Reshaping a nanobody against PhnH

PhnH is part of the C-P lyase system, which bacteria use to break down phosphonates. Our target is the protein from Hyphomicrobiales, and the binder is a nanobody of 116 residues. All structures and binding changes here are computational predictions, and none has been confirmed by measurement.

Target sequence: MTADLVPPAFRDPVHDSQSAFRRLLRALSRPGTPVSLPGPAQPPAPMGGPLAAIALTLADTDCPIWLDGALSTEPVRRYLHFHTNAPQVADTKAAAIALIGDAGRLAPIGGFHPGEAAYPDRSTTLVLQVPALTGGPTVRLCGPGIETTASFAPRGLPDWFWAAWRENAARYPLGVDIFLTDDRDVVGLPRSTKVEAP

Starting nanobody: QVQLQESGGGLVQPGGSLRLSCAASGDLDAISSMGWYRQSPGKQRELVATIGNDGSTKHVYSVKGRFTISRENAKNAWYLQMNSLKPEDTGVYYCHALLYLRPSSWGQGTQVTVSS

Folding the sequences together gives this model.
Amino acid sequence: MTADLVPPAFRDPVHDSQSAFRRLLRALSRPGTPVSLPGPAQPPAPMGGPLAAIALTLADTDCPIWLDGALSTEPVRRYLHFHTNAPQVADTKAAAIALIGDAGRLAPIGGFHPGEAAYPDRSTTLVLQVPALTGGPTVRLCGPGIETTASFAPRGLPDWFWAAWRENAARYPLGVDIFLTDDRDVVGLPRSTKVEAP
Amino acid sequence: QVQLQESGGGLVQPGGSLRLSCAASGDLDAISSMGWYRQSPGKQRELVATIGNDGSTKHVYSVKGRFTISRENAKNAWYLQMNSLKPEDTGVYYCHALLYLRPSSWGQGTQVTVSS
Repeated sequence: MTADLVPPAFRDPVHDSQSAFRRLLRALSRPGTPVSLPGPAQPPAPMGGPLAAIALTLADTDCPIWLDGALSTEPVRRYLHFHTNAPQVADTKAAAIALIGDAGRLAPIGGFHPGEAAYPDRSTTLVLQVPALTGGPTVRLCGPGIETTASFAPRGLPDWFWAAWRENAARYPLGVDIFLTDDRDVVGLPRSTKVEAP
Repeated sequence: QVQLQESGGGLVQPGGSLRLSCAASGDLDAISSMGWYRQSPGKQRELVATIGNDGSTKHVYSVKGRFTISRENAKNAWYLQMNSLKPEDTGVYYCHALLYLRPSSWGQGTQVTVSS
């Protein structure tokens, strides 16, 4: 497989990766607040720009990637292999990063790696591509990086998502961290973020 | 890039008390939580206590009621107050910072010896 058959990654890989990394940190430090995240020009469908940007920024040879059914296609696998050389794994517990192209078919959060007592940083980071970060059912978020509460209303999450997130947050300092993306922006949900009960 | 420096270790008799300190510098906004771990001779490093950015704490069963983790925001410092010390508490105590998107940062450790 030649480079001419694989869509390009970042236009300026060093500077664009550094910029994306800082934007991801901002998203995690200010949970629920959208942050613009420019991606590569034409990632293979169904990858959106922000999801591709996260993968290109965070994944490398030491970072096993799990792909959901929507993203586990030959063009996407080839793209990630060519640009990141990250191992692609079938076991959700082995994933350092999980890329979810269809948030409506999200595998249970508890099936990913929550970290270990001695190494809580060894958890899976989930990246959930949603149809929109606004216009869905509203939840209230609180915790570090949120002054009082923040409203968040993503579309396309399964009905069980917020109940599972409350269980994840209760495992602190263990648990997974999540990025939600649409076609432009990213929102961070670090494991420390709490969602208020309905 | 968070740097951690522990202090406050030493030799103490059983039943005594000791206060460990951890000073943090660098990119402190990257810190998700702080903790104390210990490594006894011949054993693996184990969690002792954690404190989140919201001030919530967790302590492992073996130290609950005897040890207290706390923070002093003005000094970017974290503490482990250790009371009612036992010989099995002997070990090297490490300050630990859980960081967003990065591997954890560890201090170099401070020795605590509980012996008559």

Residues are numbered sequentially along each chain, without an antibody numbering scheme. The site on the target combines a hydrophobic helical patch, around Phe21, Leu24, Leu25 and Leu28, with loops carrying Pro120, Asp121, Pro144, Tyr172, Pro173 and Lys194. The nanobody's CDR3 loop lies against the patch and Asp121, while CDR1, CDR2 and part of the framework meet the loops. Each round alters the baseline, the best design so far, and is compared with it.

Round one puts histidine in place of Ser104 in CDR3, and the predicted verdict is strongly detrimental. The serine hydrogen-bonds to the target's Asp121 through both backbone and side chain. With histidine, no reliable bound structure emerges, perhaps because a ring cannot fit where the small hydroxyl sits. The baseline stays.

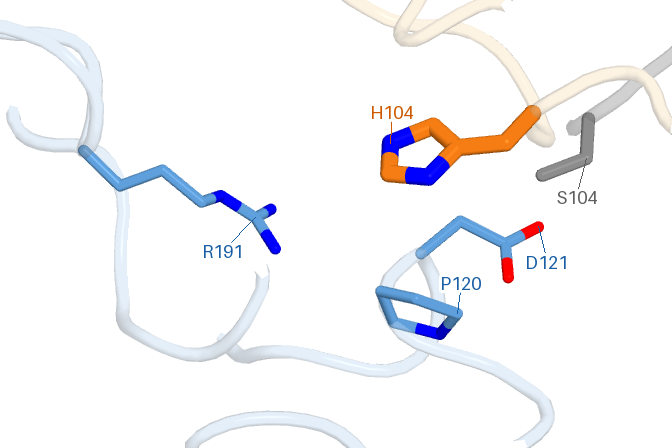
Histidine in place of Ser104 near the target's Pro120, Asp121 and Arg191, with the old side chain gray, the new one orange and target residues blue. Only one of the repeated predictions is pictured each time, with dashes for its possible hydrogen bonds; the discussion ignores those that don't recur across predictions.

Round two combines tryptophan in place of Ser32 in CDR1 with isoleucine in place of Leu101 in CDR3. For this variant, predicted affinity declines sharply. In the baseline, Ser32 makes a backbone hydrogen bond to the target's Tyr172, and Leu101 nestles among the target's Phe21, Leu24, Leu25, Leu28 and Phe179. The variant cannot be placed with confidence, and this round cannot tell us which substitution is responsible. Both are dropped.

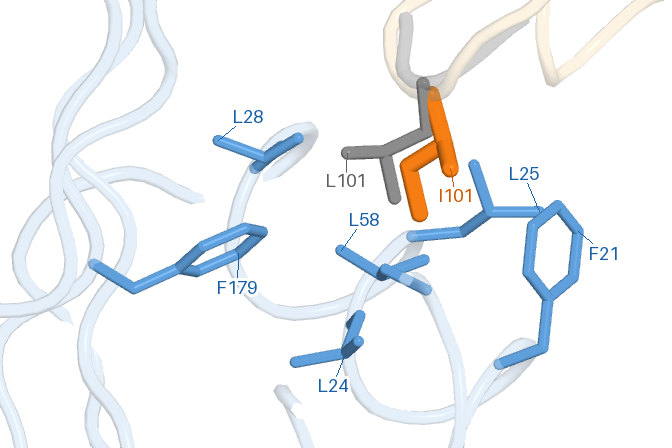
Isoleucine in place of Leu101, with the target's Phe21, Leu24, Leu25, Leu28, Leu58 and Phe179.

In round three, introducing phenylalanine in place of Leu101 greatly decreases the binder's computed affinity. The leucine's close fit in the helical patch gives way to an uncertain binding mode. Phenylalanine is hydrophobic too, so the likely problem is shape: a broad, rigid ring needs more room. Leucine remains.

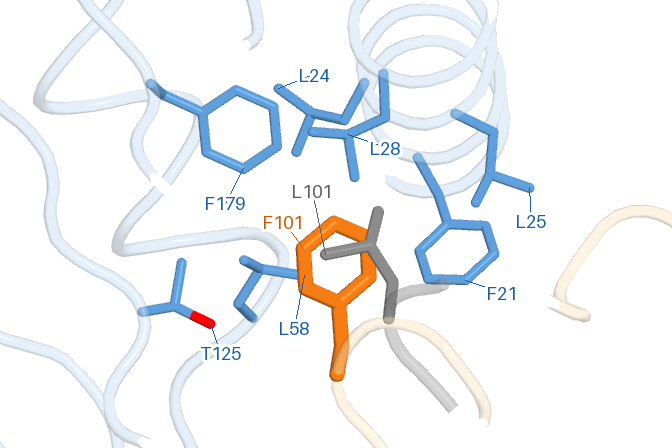
Phenylalanine in place of Leu101, among target residues including Phe21, Leu24, Leu25, Leu28 and Phe179.

Round four tries leucine in place of Asp54 in CDR2 with tyrosine in place of Leu98 in CDR3: a probable large impairment of predicted binding. Asp54 forms a salt bridge with the target's Lys194, and Leu98 rests against the target's Pro120, Asp121 and Arg191. The variant has no dependable structure on the target. Lost charge, added bulk or both could be at fault, and neither substitution is kept.

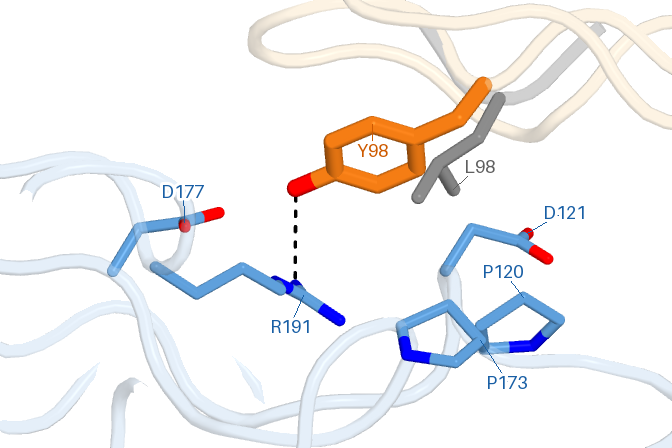
Tyrosine in place of Leu98, with the target's Pro120, Asp121, Pro173, Asp177 and Arg191.

Round five pairs leucine in place of Ala30 in CDR1 with isoleucine in place of Leu101, and the variant's predicted affinity increases. Ala30 has no steady contact, whereas Leu30 reaches the target's Phe21 and Leu25. Ile101 holds on to the target's Phe21, Leu24 and Leu25, though it covers less of the patch than leucine. The binder's Leu47 also meets the target's Pro173, while hydrogen bonds from the binder's Ser32 and Tyr37 disappear.

Covering the patch from a second loop plausibly helps, but neither substitution can take sole credit. Since isoleucine is tolerated here, Trp32 becomes the likelier culprit in round two. This pair becomes the baseline.

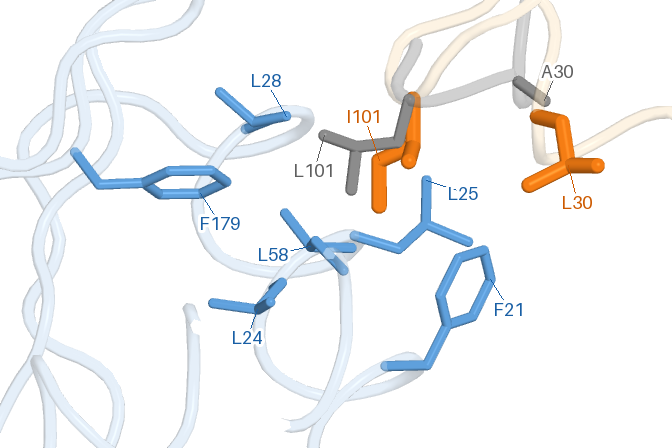
Leucine in place of Ala30 and isoleucine in place of Leu101, by the target's Phe21, Leu24, Leu25 and Leu28.

In round six, swapping in aspartate in place of Ser56 is expected to make the nanobody a stronger binder. This CDR2 serine has no lasting contact, but the aspartate forms a salt bridge with the target's Lys194. Another appears between the binder's Asp27 and the target's Arg22. Placing a negative charge within reach of the lysine is the most direct explanation, and Asp56 is carried forward.

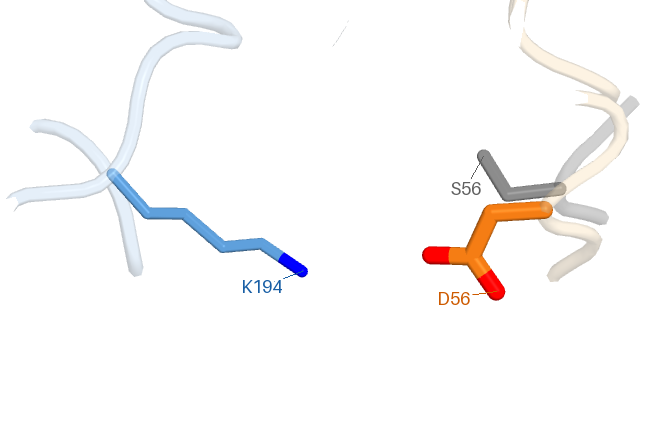
Aspartate in place of Ser56, beside the target's Lys194.

Round seven tests tryptophan in place of Leu30 with proline in place of Arg102 in CDR3, and the computed verdict is detrimental. Trp30 touches the same target residues as leucine, Phe21 and Leu25, so its bulk finds no new partner. Arg102 lies against the target's Phe21, whereas proline only grazes the target's Asp121. The binder's Ser104 gains a hydrogen bond, but its Asp27 loses the salt bridge and its Leu98 and Ile101 lose some packing. Either substitution could be responsible, and the baseline stands.

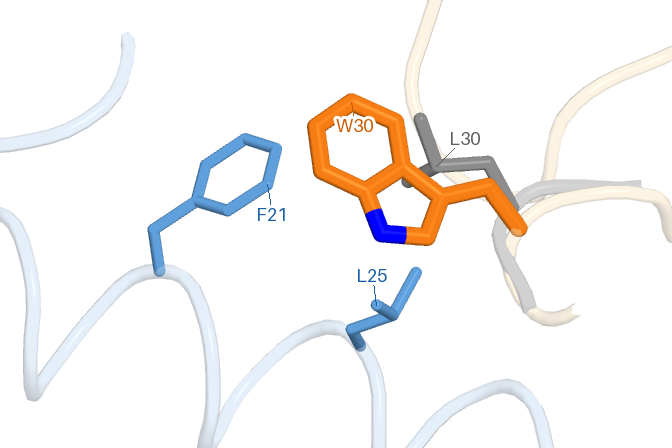
Tryptophan in place of Leu30, with the target's Phe21 and Leu25.

Round eight puts leucine in place of Gly52 in CDR2, and predicted affinity improves greatly. Glycine has no side chain and makes no steady contact. Leucine fits against the target's Pro144, Tyr172 and Ser192, and the binder's Thr50 settles onto the target's Pro173, although a hydrogen bond from the binder's Arg45 is lost. The leucine probably fills an empty space between the target's loops, where proline and tyrosine rings offer nonpolar surface. It joins the baseline.

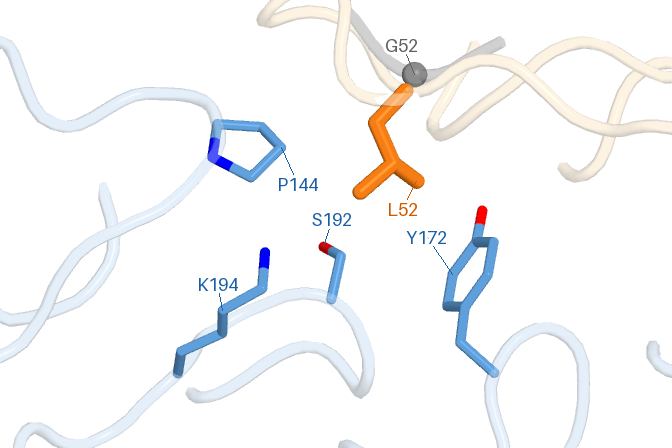
Leucine in place of Gly52, with the target's Pro144, Tyr172, Ser192 and Lys194.

In round nine, introducing arginine in place of Ser33 in CDR1 and threonine in place of Arg102 sharply decreases modelled affinity. Ser33 hydrogen-bonds to the target's Tyr172, and Arg102 leans on the target's Phe21. No convincing complex emerges with both replaced. A long arginine may crowd the tyrosine, or a short threonine may miss the phenylalanine, but the effects cannot be separated. Both are discarded.

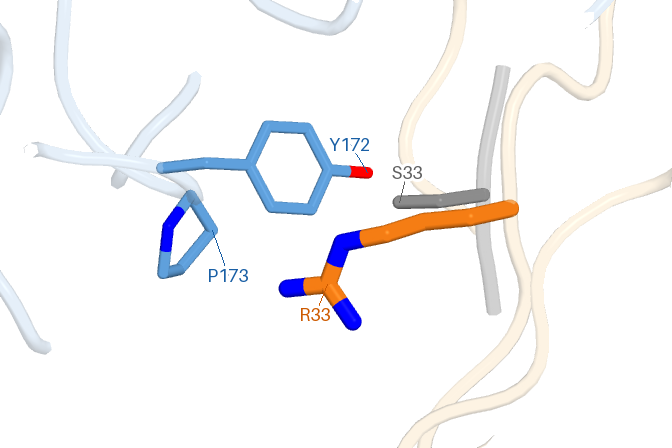
Arginine in place of Ser33, near the target's Tyr172 and Pro173.

Round ten tries proline in place of Ile101: probably a severe impairment, according to the prediction. In the current baseline, the isoleucine contacts the target's Phe21, Leu24, Leu25, Leu28 and Leu58. With proline, the binder's position becomes uncertain. Proline has less reach and constrains the backbone, which, alongside the phenylalanine result, suggests that this spot needs a medium-sized, branched side chain. Isoleucine stays.

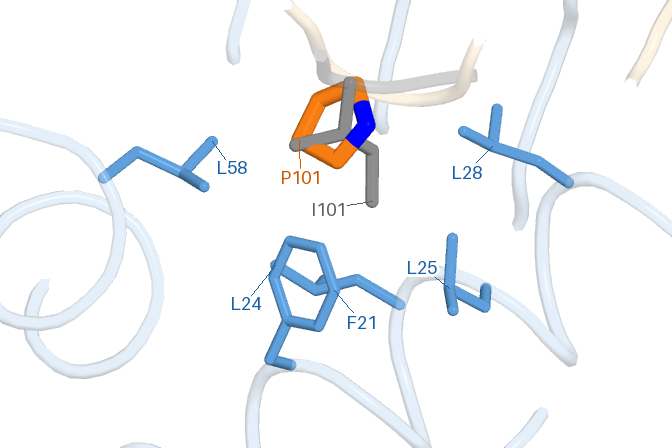
Proline in place of Ile101, with the target's Phe21, Leu24, Leu25, Leu28 and Leu58.

Round eleven puts arginine in place of Asp54, and the variant's computed affinity decreases steeply. By now Asp54 rests on the target's Pro144, while the binder's Asp56 pairs with the target's Lys194. Arginine keeps the proline contact and adds hydrogen bonds to the backbone of the target's Ile146 and Glu147. However, the Asp56 salt bridge breaks, and the binder's Thr50 and Leu52 lose packing. The new bonds seem to come at the expense of CDR2's overall fit, so the substitution is rejected.

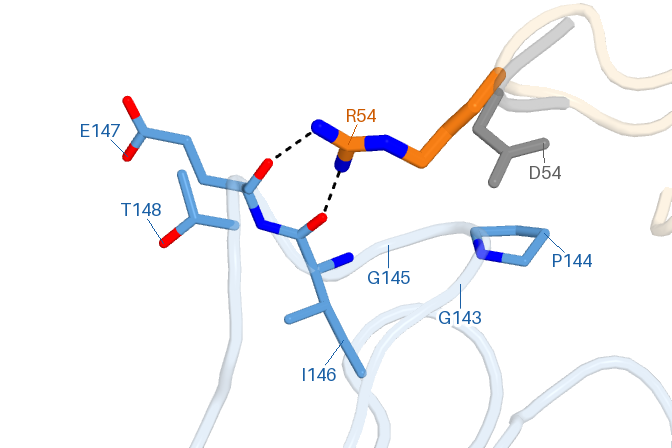
Arginine in place of Asp54, along the target loop from Gly143 to Thr148.

In round twelve, swapping in leucine in place of Asn53 is predicted to leave the nanobody about an equally good binder. Both side chains only brush the target's Pro144. This CDR2 position apparently sits too far out for added hydrophobicity to matter, and the baseline keeps asparagine.

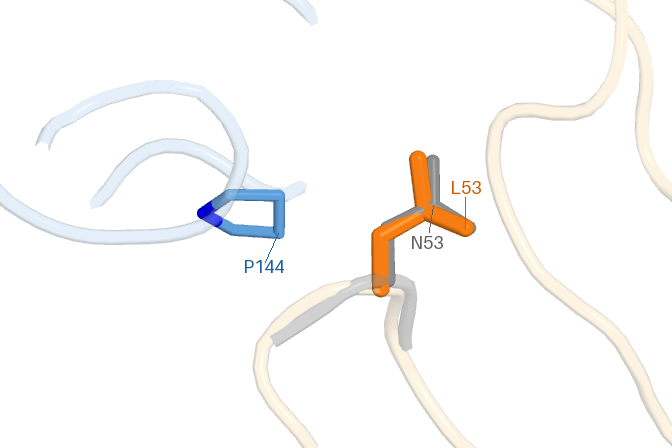
Leucine in place of Asn53, near the target's Pro144.

Round thirteen tests valine in place of Asp54, and the predicted verdict is heavily detrimental. Valine makes only glancing contact with the target's Pro144, and the binder's Tyr37 and Thr50 lose their hold on the target's Pro120 and Pro173, respectively. These changes do not fully explain so large a drop. Every replacement tried here removes a negative charge near the target's Lys194, so that charge may matter, as may aspartate's effect on the loop's shape. Asp54 is retained.

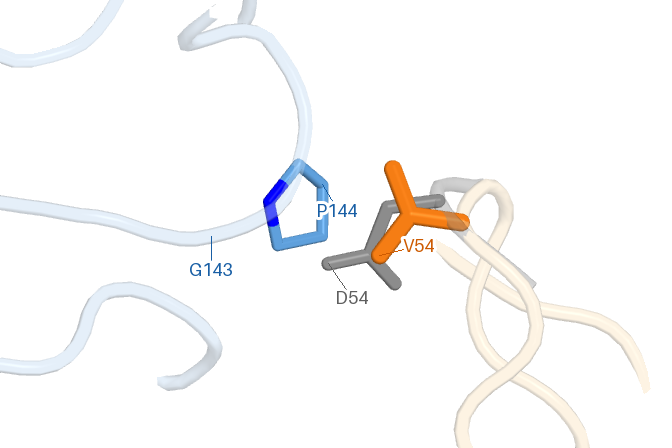
Valine in place of Asp54, with the target's Gly143 and Pro144.

Round fourteen puts glycine in place of Pro103 in CDR3, and modelled affinity holds roughly steady. Either residue merely skims the target's Asp121. The binder's His96 and Ser104 gain contacts with the target's Pro120 and Asp121, while its Tyr100, Ile101 and Arg102 each give up some packing. The gains and losses appear to cancel, and the baseline is unchanged.

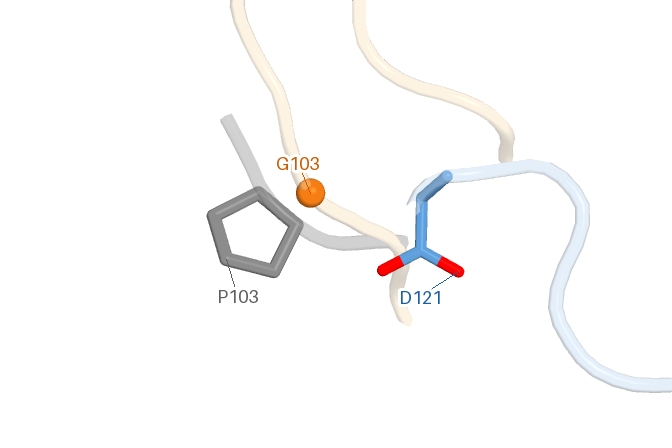
Glycine in place of Pro103, near the target's Asp121.

In round fifteen, introducing lysine in place of Ser104 greatly decreases predicted affinity. Lysine might seem a natural partner for the target's Asp121, but it gives up the serine's backbone hydrogen bond and packing there, reaching the target's Leu56 backbone and Thr57 instead. The binder's Pro103 meets the target's Phe21 as Arg102 leaves it, and the binder's Tyr37 loses the target's Pro120. As with histidine, a larger side chain seems unable to sit close against Asp121. Serine stays.

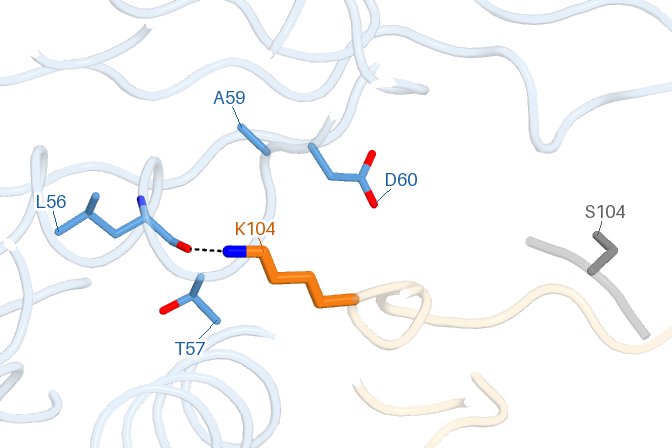
Lysine in place of Ser104, with the old binder laid onto the new pose near the target's Leu56, Thr57, Ala59 and Asp60.

The best design overall is the baseline from round eight, carrying Leu30, Leu52, Asp56 and Ile101. Its interface is confidently modelled, and it is predicted to bind far better than the starting nanobody.

Final nanobody: QVQLQESGGGLVQPGGSLRLSCAASGDLDLISSMGWYRQSPGKQRELVATILNDGDTKHVYSVKGRFTISRENAKNAWYLQMNSLKPEDTGVYYCHALLYIRPSSWGQGTQVTVSS

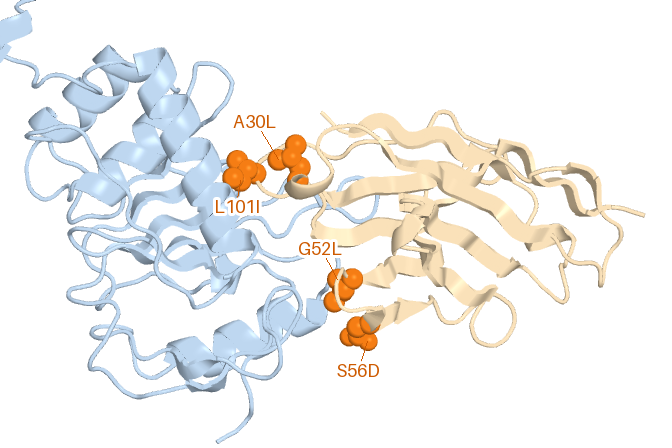
The whole final complex, with the target pale blue, the binder pale orange and side chains that differ from the start as orange spheres.

Against PhnH, the predictions favor branched, nonpolar side chains on the helical patch: isoleucine or leucine at binder position 101, with Leu30, Tyr100 and Arg102 covering the surface around it. Among the target's loops, they favor leucine at binder position 52 against Pro144 and Tyr172, the largest single gain, and aspartate at binder position 56 facing Lys194. They also favor keeping the binder's Asp54, and its small Ser104 beside the target's Asp121. The binder's Ser33, Lys58 and Leu98 complete the hold on the loops, though none was tested alone.

The changes to avoid are phenylalanine or proline at binder position 101, bulky side chains at 104 and loss of the aspartate at 54. Binder positions 53 and 103 each tolerate the substitution tried, but offer no predicted gain.